# Editing a minibinder against an archaeal XTP/dITP diphosphatase

The starting design was a 63-residue helical minibinder that lay against an archaeal XTP/dITP diphosphatase, mainly along its third helix.

Target sequence: MEKLKIYFVTHNKGKVREFKEIVKDEDIEIEHIDMEYAELRSDNPEEISKEAVKKLAEKLKKAVVVEDSGLFIKALRDFPGTSSAYIHKRIGLDGILKLMDGVEDRAALYKSAVGYCEPGKRPVSFLGSENGTIATEVRGSFGFGHDPIFIPEGFDQTYGEMENASEAKKFRRRAVEQLVKFLKK

Starting binder: MSDLSPEELQARLEDLARRIRAGDVDQDEVDELTKAYLDRKGGPSPELRDADIDVFRALLKQV

Folding the sequences together gives this model.
Amino acid sequence: MEKLKIYFVTHNKGKVREFKEIVKDEDIEIEHIDMEYAELRSDNPEEISKEAVKKLAEKLKKAVVVEDSGLFIKALRDFPGTSSAYIHKRIGLDGILKLMDGVEDRAALYKSAVGYCEPGKRPVSFLGSENGTIATEVRGSFGFGHDPIFIPEGFDQTYGEMENASEAKKFRRRAVEQLVKFLKK
Amino acid sequence: MSDLSPEELQARLEDLARRIRAGDVDQDEVDELTKAYLDRKGGPSPELRDADIDVFRALLKQV
Repeated sequence: MEKLKIYFVTHNKGKVREFKEIVKDEDIEIEHIDMEYAELRSDNPEEISKEAVKKLAEKLKKAVVVEDSGLFIKALRDFPGTSSAYIHKRIGLDGILKLMDGVEDRAALYKSAVGYCEPGKRPVSFLGSENGTIATEVRGSFGFGHDPIFIPEGFDQTYGEMENASEAKKFRRRAVEQLVKFLKK
Repeated sequence: MSDLSPEELQARLEDLARRIRAGDVDQDEVDELTKAYLDRKGGPSPELRDADIDVFRALLKQV
């Protein structure tokens, strides 16, 4: 029985862990490649992912996946959006909360755009999302990224307060499950 | 930087974003304003919030 081997190119070990958990019962082997690559500057995470995997698949001569994910805050005109990692590094979670101080409508969206490409083929992407709200303070230390300020719809805790955050997150799972369905065709 | 009024800070941020978009990036000024931003008390007005966001977005558009 043949397992499909896919190379996940990312610096983010949290993404790798969550991806592997999602596909743990599938005939898919995920190999992590920790390397840097140029990213398209775009507000559209699917465009970023598709361009990246096209170039990486050709460079590496492998079936590759990348993910462009981020936090999209309604009151902030979708900021930080596709720039979420950079903004987290520059101003931290406290910096995001400072922008939100006094804001009544705290609606936010987690998005995951999973790009996939085989050498010589057209890239594809799959988008998953999850509704939530921005907490009024940093809470918890589980998960990664913005998890300590994101309260998923239907809960009263941030993902940072949930020991099972990686299993509970829906937005990445929704994107990866579409990829799995695509790969089984 | 902590002594600037909200209006003075907004004007400075708008000018900074304009200069960054034109390719004139003063990293010391960016660092100073980022520190002042993090030290700021209270929630920003909508205009100051937009100016803060515009600076951060302008920086991302530099290669």

On that helix, Ile53 and Phe56 covered a hydrophobic patch formed by the target's Leu76, Phe79 and Ile91, while Asp50 and Asp54 made salt bridges to target Arg77. The binder's second helix and the following loop met the stretch around target Lys98, Leu99 and Asp101. All structures and outcomes here were model predictions, so experiments might show something different.

## Round 1: Gly42→His

With Gly42→His present, the binder's hold on the target was predicted to loosen. The loop glycine had only grazed target Asp101, and the variant could not be placed reliably, so contacts could not explain the loss. The loop may have needed glycine's backbone freedom. The starting design remained the baseline.

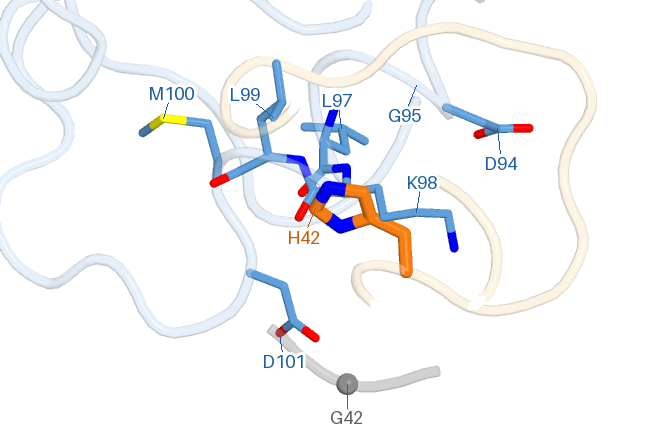
Gly42→His laid onto the earlier pose near target Lys98, Leu99 and Asp101, with the old side chain gray, the new one orange and target residues blue. Dashes in these pictures mark polar contacts in a single prediction; the text counts only contacts that most of the models share.

## Round 2: Leu60→Ala

Against the baseline, the Leu60→Ala variant won on predicted affinity by a wide margin. Leucine, late in helix 3, had touched target Ser83 and Tyr86, whereas alanine kept only Tyr86. Binder Leu59 and Val63 now reached that tyrosine too, and binder Arg57 settled against target Arg77. The smaller side chain probably let the helix seat more closely. The edit was kept.

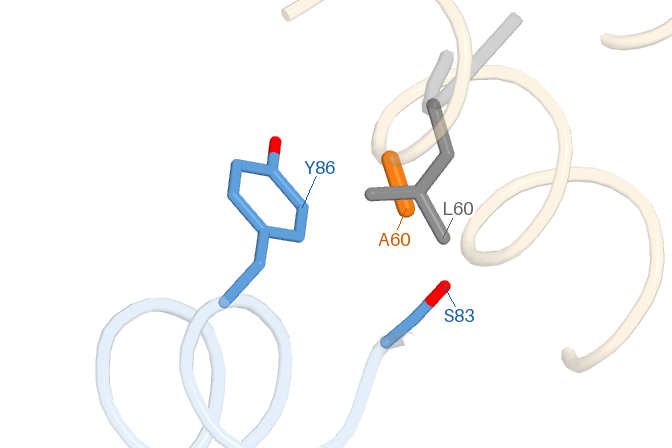
Leu60→Ala beside target Ser83 and Tyr86.

## Round 3: Asp52→Phe

Asp52→Phe rendered the modelled binder more potent at binding the target. The helix 3 aspartate had hardly reached target Leu99, while phenylalanine rested on both Leu99 and Ile91. Binder Phe56 gained target Ile87 and Arg90, although binder Tyr37 lost Ile91 and Gly95. Replacing a charge beside a hydrophobic surface plausibly helped, and Phe52 joined the baseline.

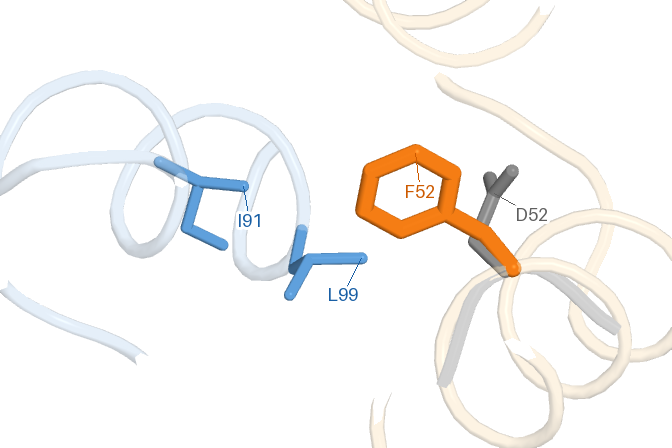
Asp52→Phe with target Ile91 and Leu99.

## Round 4: Lys61→Arg

With Lys61→Arg in place, the predicted grip stayed about the same. At the end of helix 3, either residue made a backbone hydrogen bond to target Arg41, an interaction that need not depend on the side chain. Lys61 stayed.

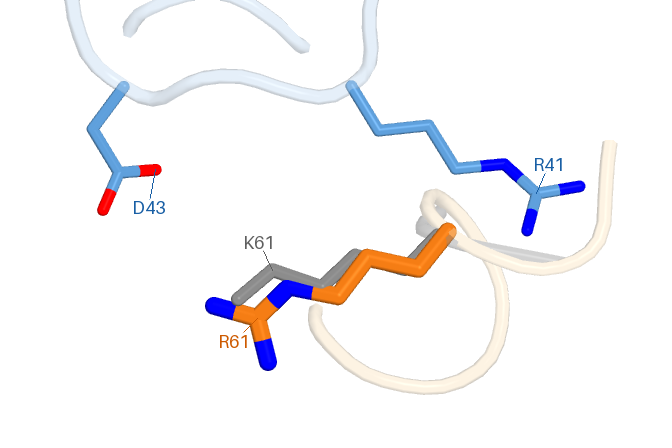
Lys61→Arg near target Arg41 and Asp43.

## Round 5: Lys41→Trp, Asp54→Glu and Phe56→Glu

The variant carrying Lys41→Trp, Asp54→Glu and Phe56→Glu roughly tied with the baseline on computed affinity. Binder loop position 41 still only brushed target Lys98, and Glu54 preserved the salt bridge to target Arg77. Glu56 gave up target Ile87 and Ile91 but paired with Arg90, which lost its bridge to binder Asp31. Gains and losses may have cancelled, and none of the edits was kept.

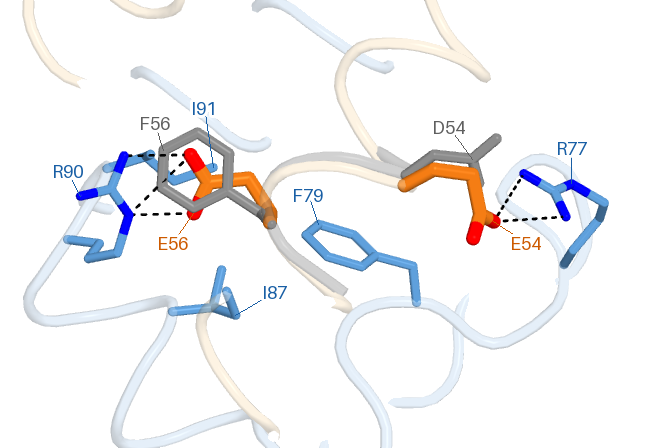
Phe56→Glu and Asp54→Glu among target Arg77, Phe79, Ile87, Arg90 and Ile91.

## Round 6: Leu38→Phe, Asp50→Thr and Arg57→His

Together, Leu38→Phe, Asp50→Thr and Arg57→His made predicted binding far weaker. On helix 2, Phe38 spread beyond target Lys98 to Ile91, Gly95 and Leu99. On helix 3, however, neutral Thr50 lost the salt bridge to target Arg77, and His57 no longer reached target Phe79. The missing charge pair was a reasonable suspect, though no edit was tested alone. The baseline stood.

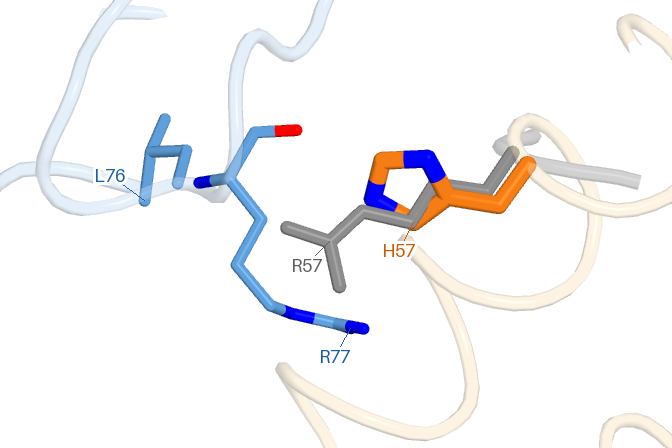
Arg57→His by target Leu76 and Arg77, with the old binder laid onto the new pose.

## Round 7: Gln62→Asn

Given Gln62→Asn, the binder was expected to hold on about as firmly as before. Shortening this amide near the binder's C terminus left the backbone hydrogen bond to target Arg41 intact. The edit was not carried forward.

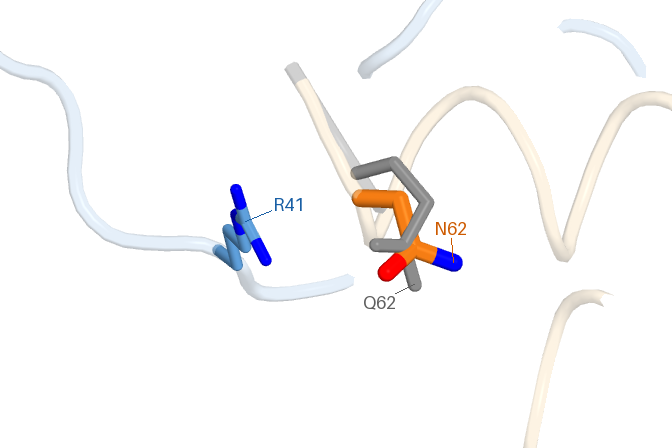
Gln62→Asn next to target Arg41.

## Round 8: Arg40→Lys

The Arg40→Lys variant came out about level with the baseline on modelled affinity. This loop position retained both its positive charge and its backbone hydrogen bond to target Lys98, so little changed at the interface. Arg40 remained.

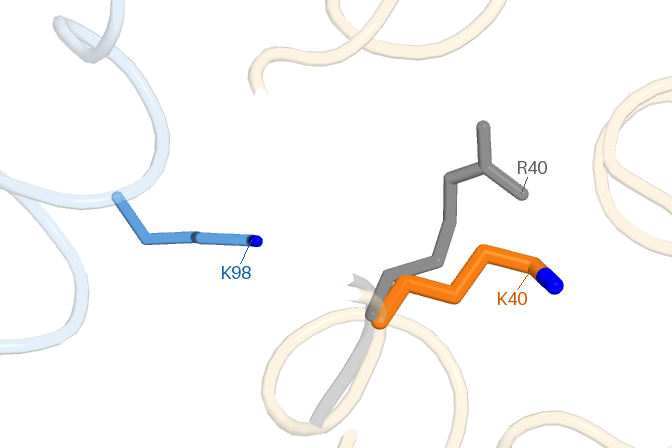
Arg40→Lys alongside target Lys98.

## Round 9: Phe52→Leu

Phe52→Leu left the binder neither clearly more nor less potent in predicted binding. Leucine lost target Ile91 and only skimmed Leu99. That suggested the gain in round 3 owed more to removing aspartate than to the ring's particular contacts. The baseline kept Phe52.

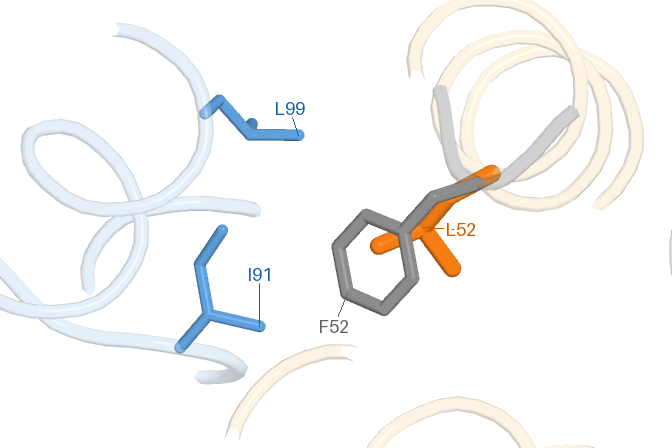
Phe52→Leu with target Ile91 and Leu99.

## Round 10: Ile53→Tyr

Once Ile53→Tyr was present, the computed hold loosened sharply. Isoleucine had fitted against target Leu76, Phe79 and Leu99. Tyrosine left Leu99 and formed hydrogen bonds to target Arg77 and the Leu76 backbone, while binder Asp50 lost its salt bridge to Arg77. The larger, more polar side chain apparently disrupted more than it added, and it was dropped.

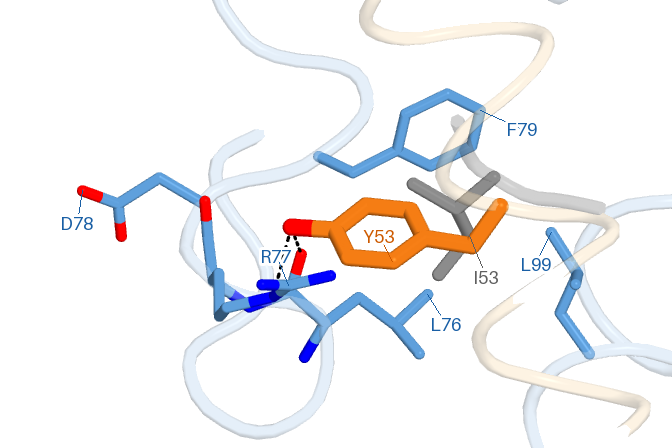
Ile53→Tyr among target Leu76, Arg77, Phe79 and Leu99.

## Round 11: Arg49→Phe, Asp50→Glu and Leu59→Ile

Against the baseline, the combination of Arg49→Phe, Asp50→Glu and Leu59→Ile lost heavily on predicted affinity. Along helix 3, Phe49 kept target Leu76 but not Leu99, Glu50 still paired with target Arg77, and Ile59 stayed on target Tyr86. Unedited binder residues also suffered: Phe52 lost target Ile91, Ile53 lost Leu76, and Asp54 lost its bridge to Arg77. The helix may have shifted, but no single edit could be blamed. All were discarded.

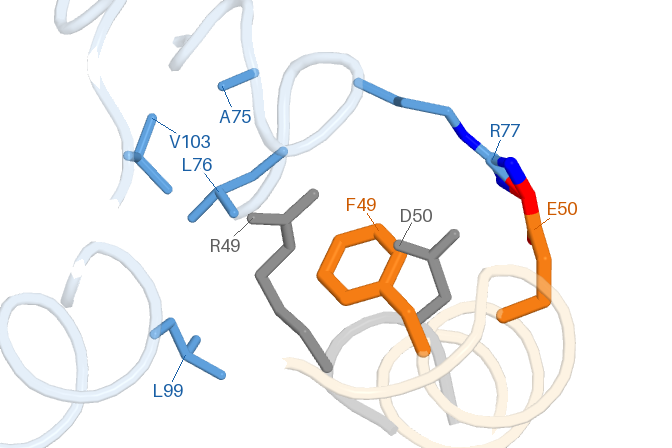
Arg49→Phe and Asp50→Glu near target Leu76, Arg77 and Leu99.

## Round 12: Tyr37→Phe, Gly43→Pro and Gln62→Tyr

Tyr37→Phe, Gly43→Pro and Gln62→Tyr rendered the design a stronger predicted binder. On helix 2, Phe37 kept the contacts with target Lys98 and Leu99. Pro43 lay against target Asp101 and Gly102, where glycine had scarcely made contact, and Tyr62 lost the backbone hydrogen bond to target Arg41. Proline might have steadied the loop, but the credit belonged to the set, and all three entered the baseline.

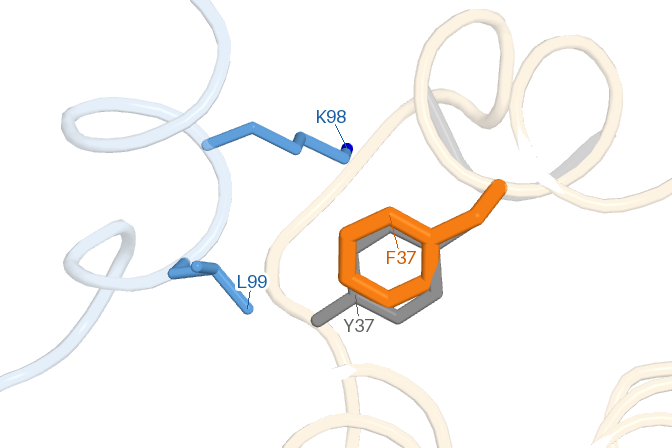
Tyr37→Phe beside target Lys98 and Leu99.

## Round 13: Pro44→Trp, Arg49→Met and Val63→Trp

With Pro44→Trp, Arg49→Met and Val63→Trp installed, the modelled grip became much looser. Met49 retained target Leu76 and Leu99, and Trp44 remained peripheral. Terminal Trp63 traded contact with target Tyr86 for a backbone hydrogen bond to Arg41. Meanwhile, target Lys98 lost its contact with binder Phe37 and its backbone hydrogen bonds from Arg40 and Gly42. A disturbed binder loop was one possible cause. The baseline was unchanged.

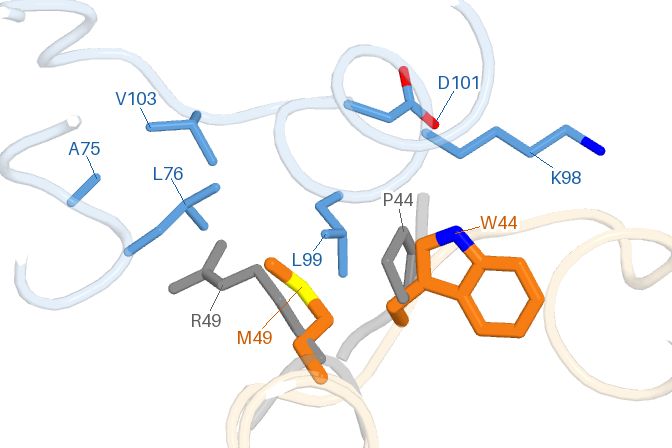
Arg49→Met and Pro44→Trp around target Leu76, Lys98, Leu99 and Asp101.

## Round 14: Ile53→Leu

The Ile53→Leu variant lost to the baseline on computed affinity. Leucine touched the same target residues, Leu76, Phe79 and Leu99, and binder Arg49 even gained hydrogen bonds to the target backbone. Binder Asp50, though, no longer nestled against target Arg77. The contacts explained little, but isoleucine's branching may have suited the patch better. Ile53 was retained.

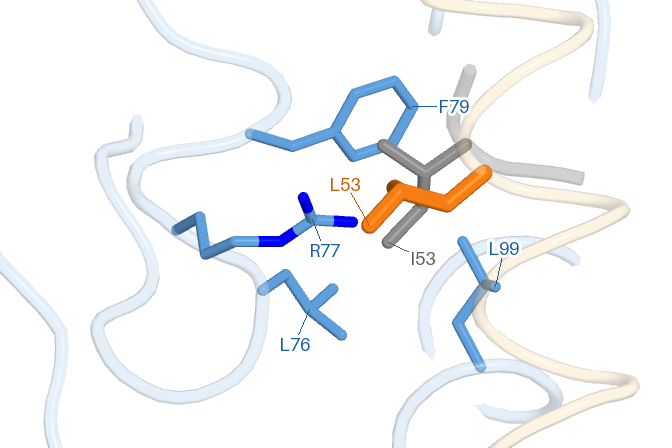
Ile53→Leu among target Leu76, Arg77, Phe79 and Leu99.

## Round 15: Lys61→Asp

Lys61→Asp made little difference to predicted binding strength. The backbone hydrogen bond to target Arg41 survived the charge reversal, which, together with round 4, suggested that this side chain contributed little. The baseline kept lysine.

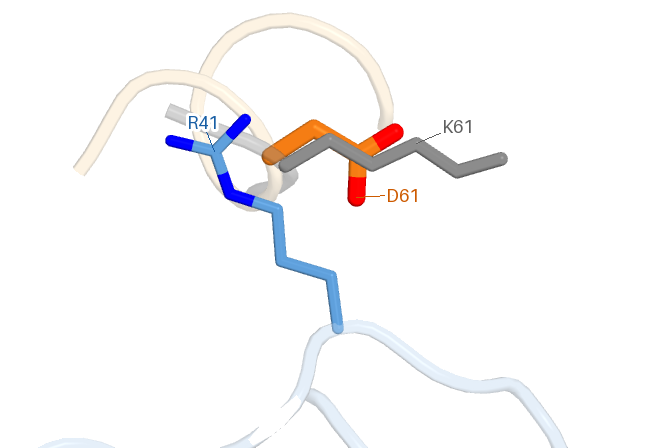
Lys61→Asp next to target Arg41.

## Round 16: Pro43→Ser

With Pro43→Ser in the loop, the expected hold was essentially unchanged. Serine lost target Gly102 but stayed against Asp101 and added a hydrogen bond to it, perhaps in compensation. Proline's rigidity therefore seemed dispensable, although the edit was not adopted.

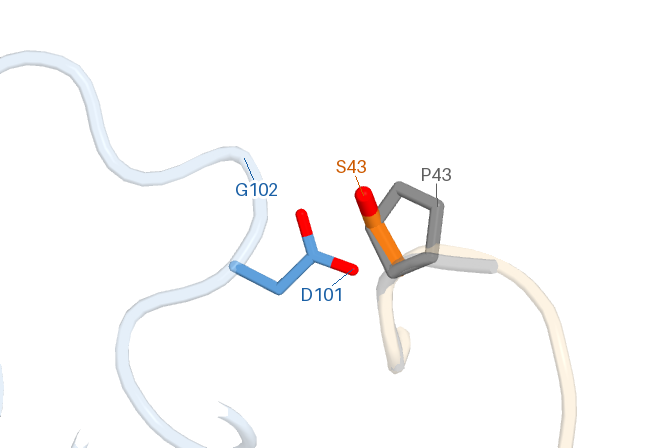
Pro43→Ser by target Asp101 and Gly102.

## The best design and what the target wanted

The round 12 design finished best, with far stronger predicted binding than the start and a confidently modelled interface. It carried Tyr37→Phe, Gly43→Pro, Asp52→Phe, Leu60→Ala and Gln62→Tyr.

Final binder: MSDLSPEELQARLEDLARRIRAGDVDQDEVDELTKAFLDRKGPPSPELRDAFIDVFRALAKYV

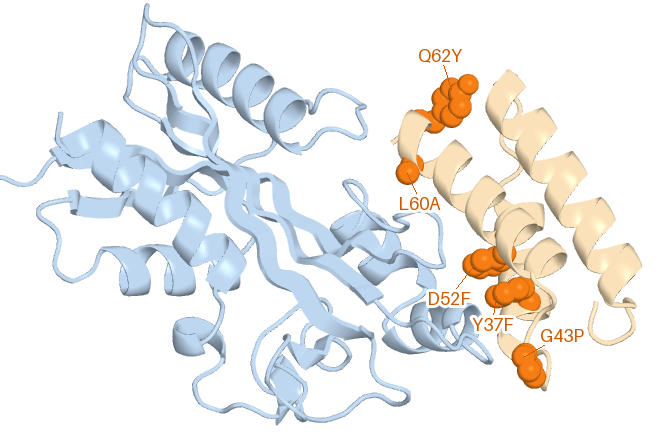
The whole final complex, with the target pale blue, the binder pale orange and side chains that differ from the start as orange spheres.

The predictions favored a third helix with close-fitting nonpolar side chains over target Leu76, Phe79, Ile91 and Leu99. Binder position 53 preferred isoleucine to leucine and especially to tyrosine. Position 52 accepted phenylalanine or leucine, and position 60, facing target Tyr86, did much better with alanine than leucine. Binder Phe56 covered the patch too, although a combination placing glutamate there, paired with target Arg90, broke even.

They also favored acidic residues at binder positions 50 and 54, both engaging target Arg77. Every variant that lost either bridge fared much worse, though other contacts changed as well. Binder Arg49 and Arg57 looked worth keeping, with the caveat that they were replaced only in combinations. Beside target Lys98, the best design used an aromatic residue at binder position 37 and backbone hydrogen bonds from positions 40 and 42, while positions 40, 43, 61 and 62 tolerated the single edits tried.

The things to avoid, by these predictions, were extra bulk at binder positions 42, 53 and 60, aspartate at 52, and changes that pulled the binder's acids off target Arg77 or its loop off target Lys98.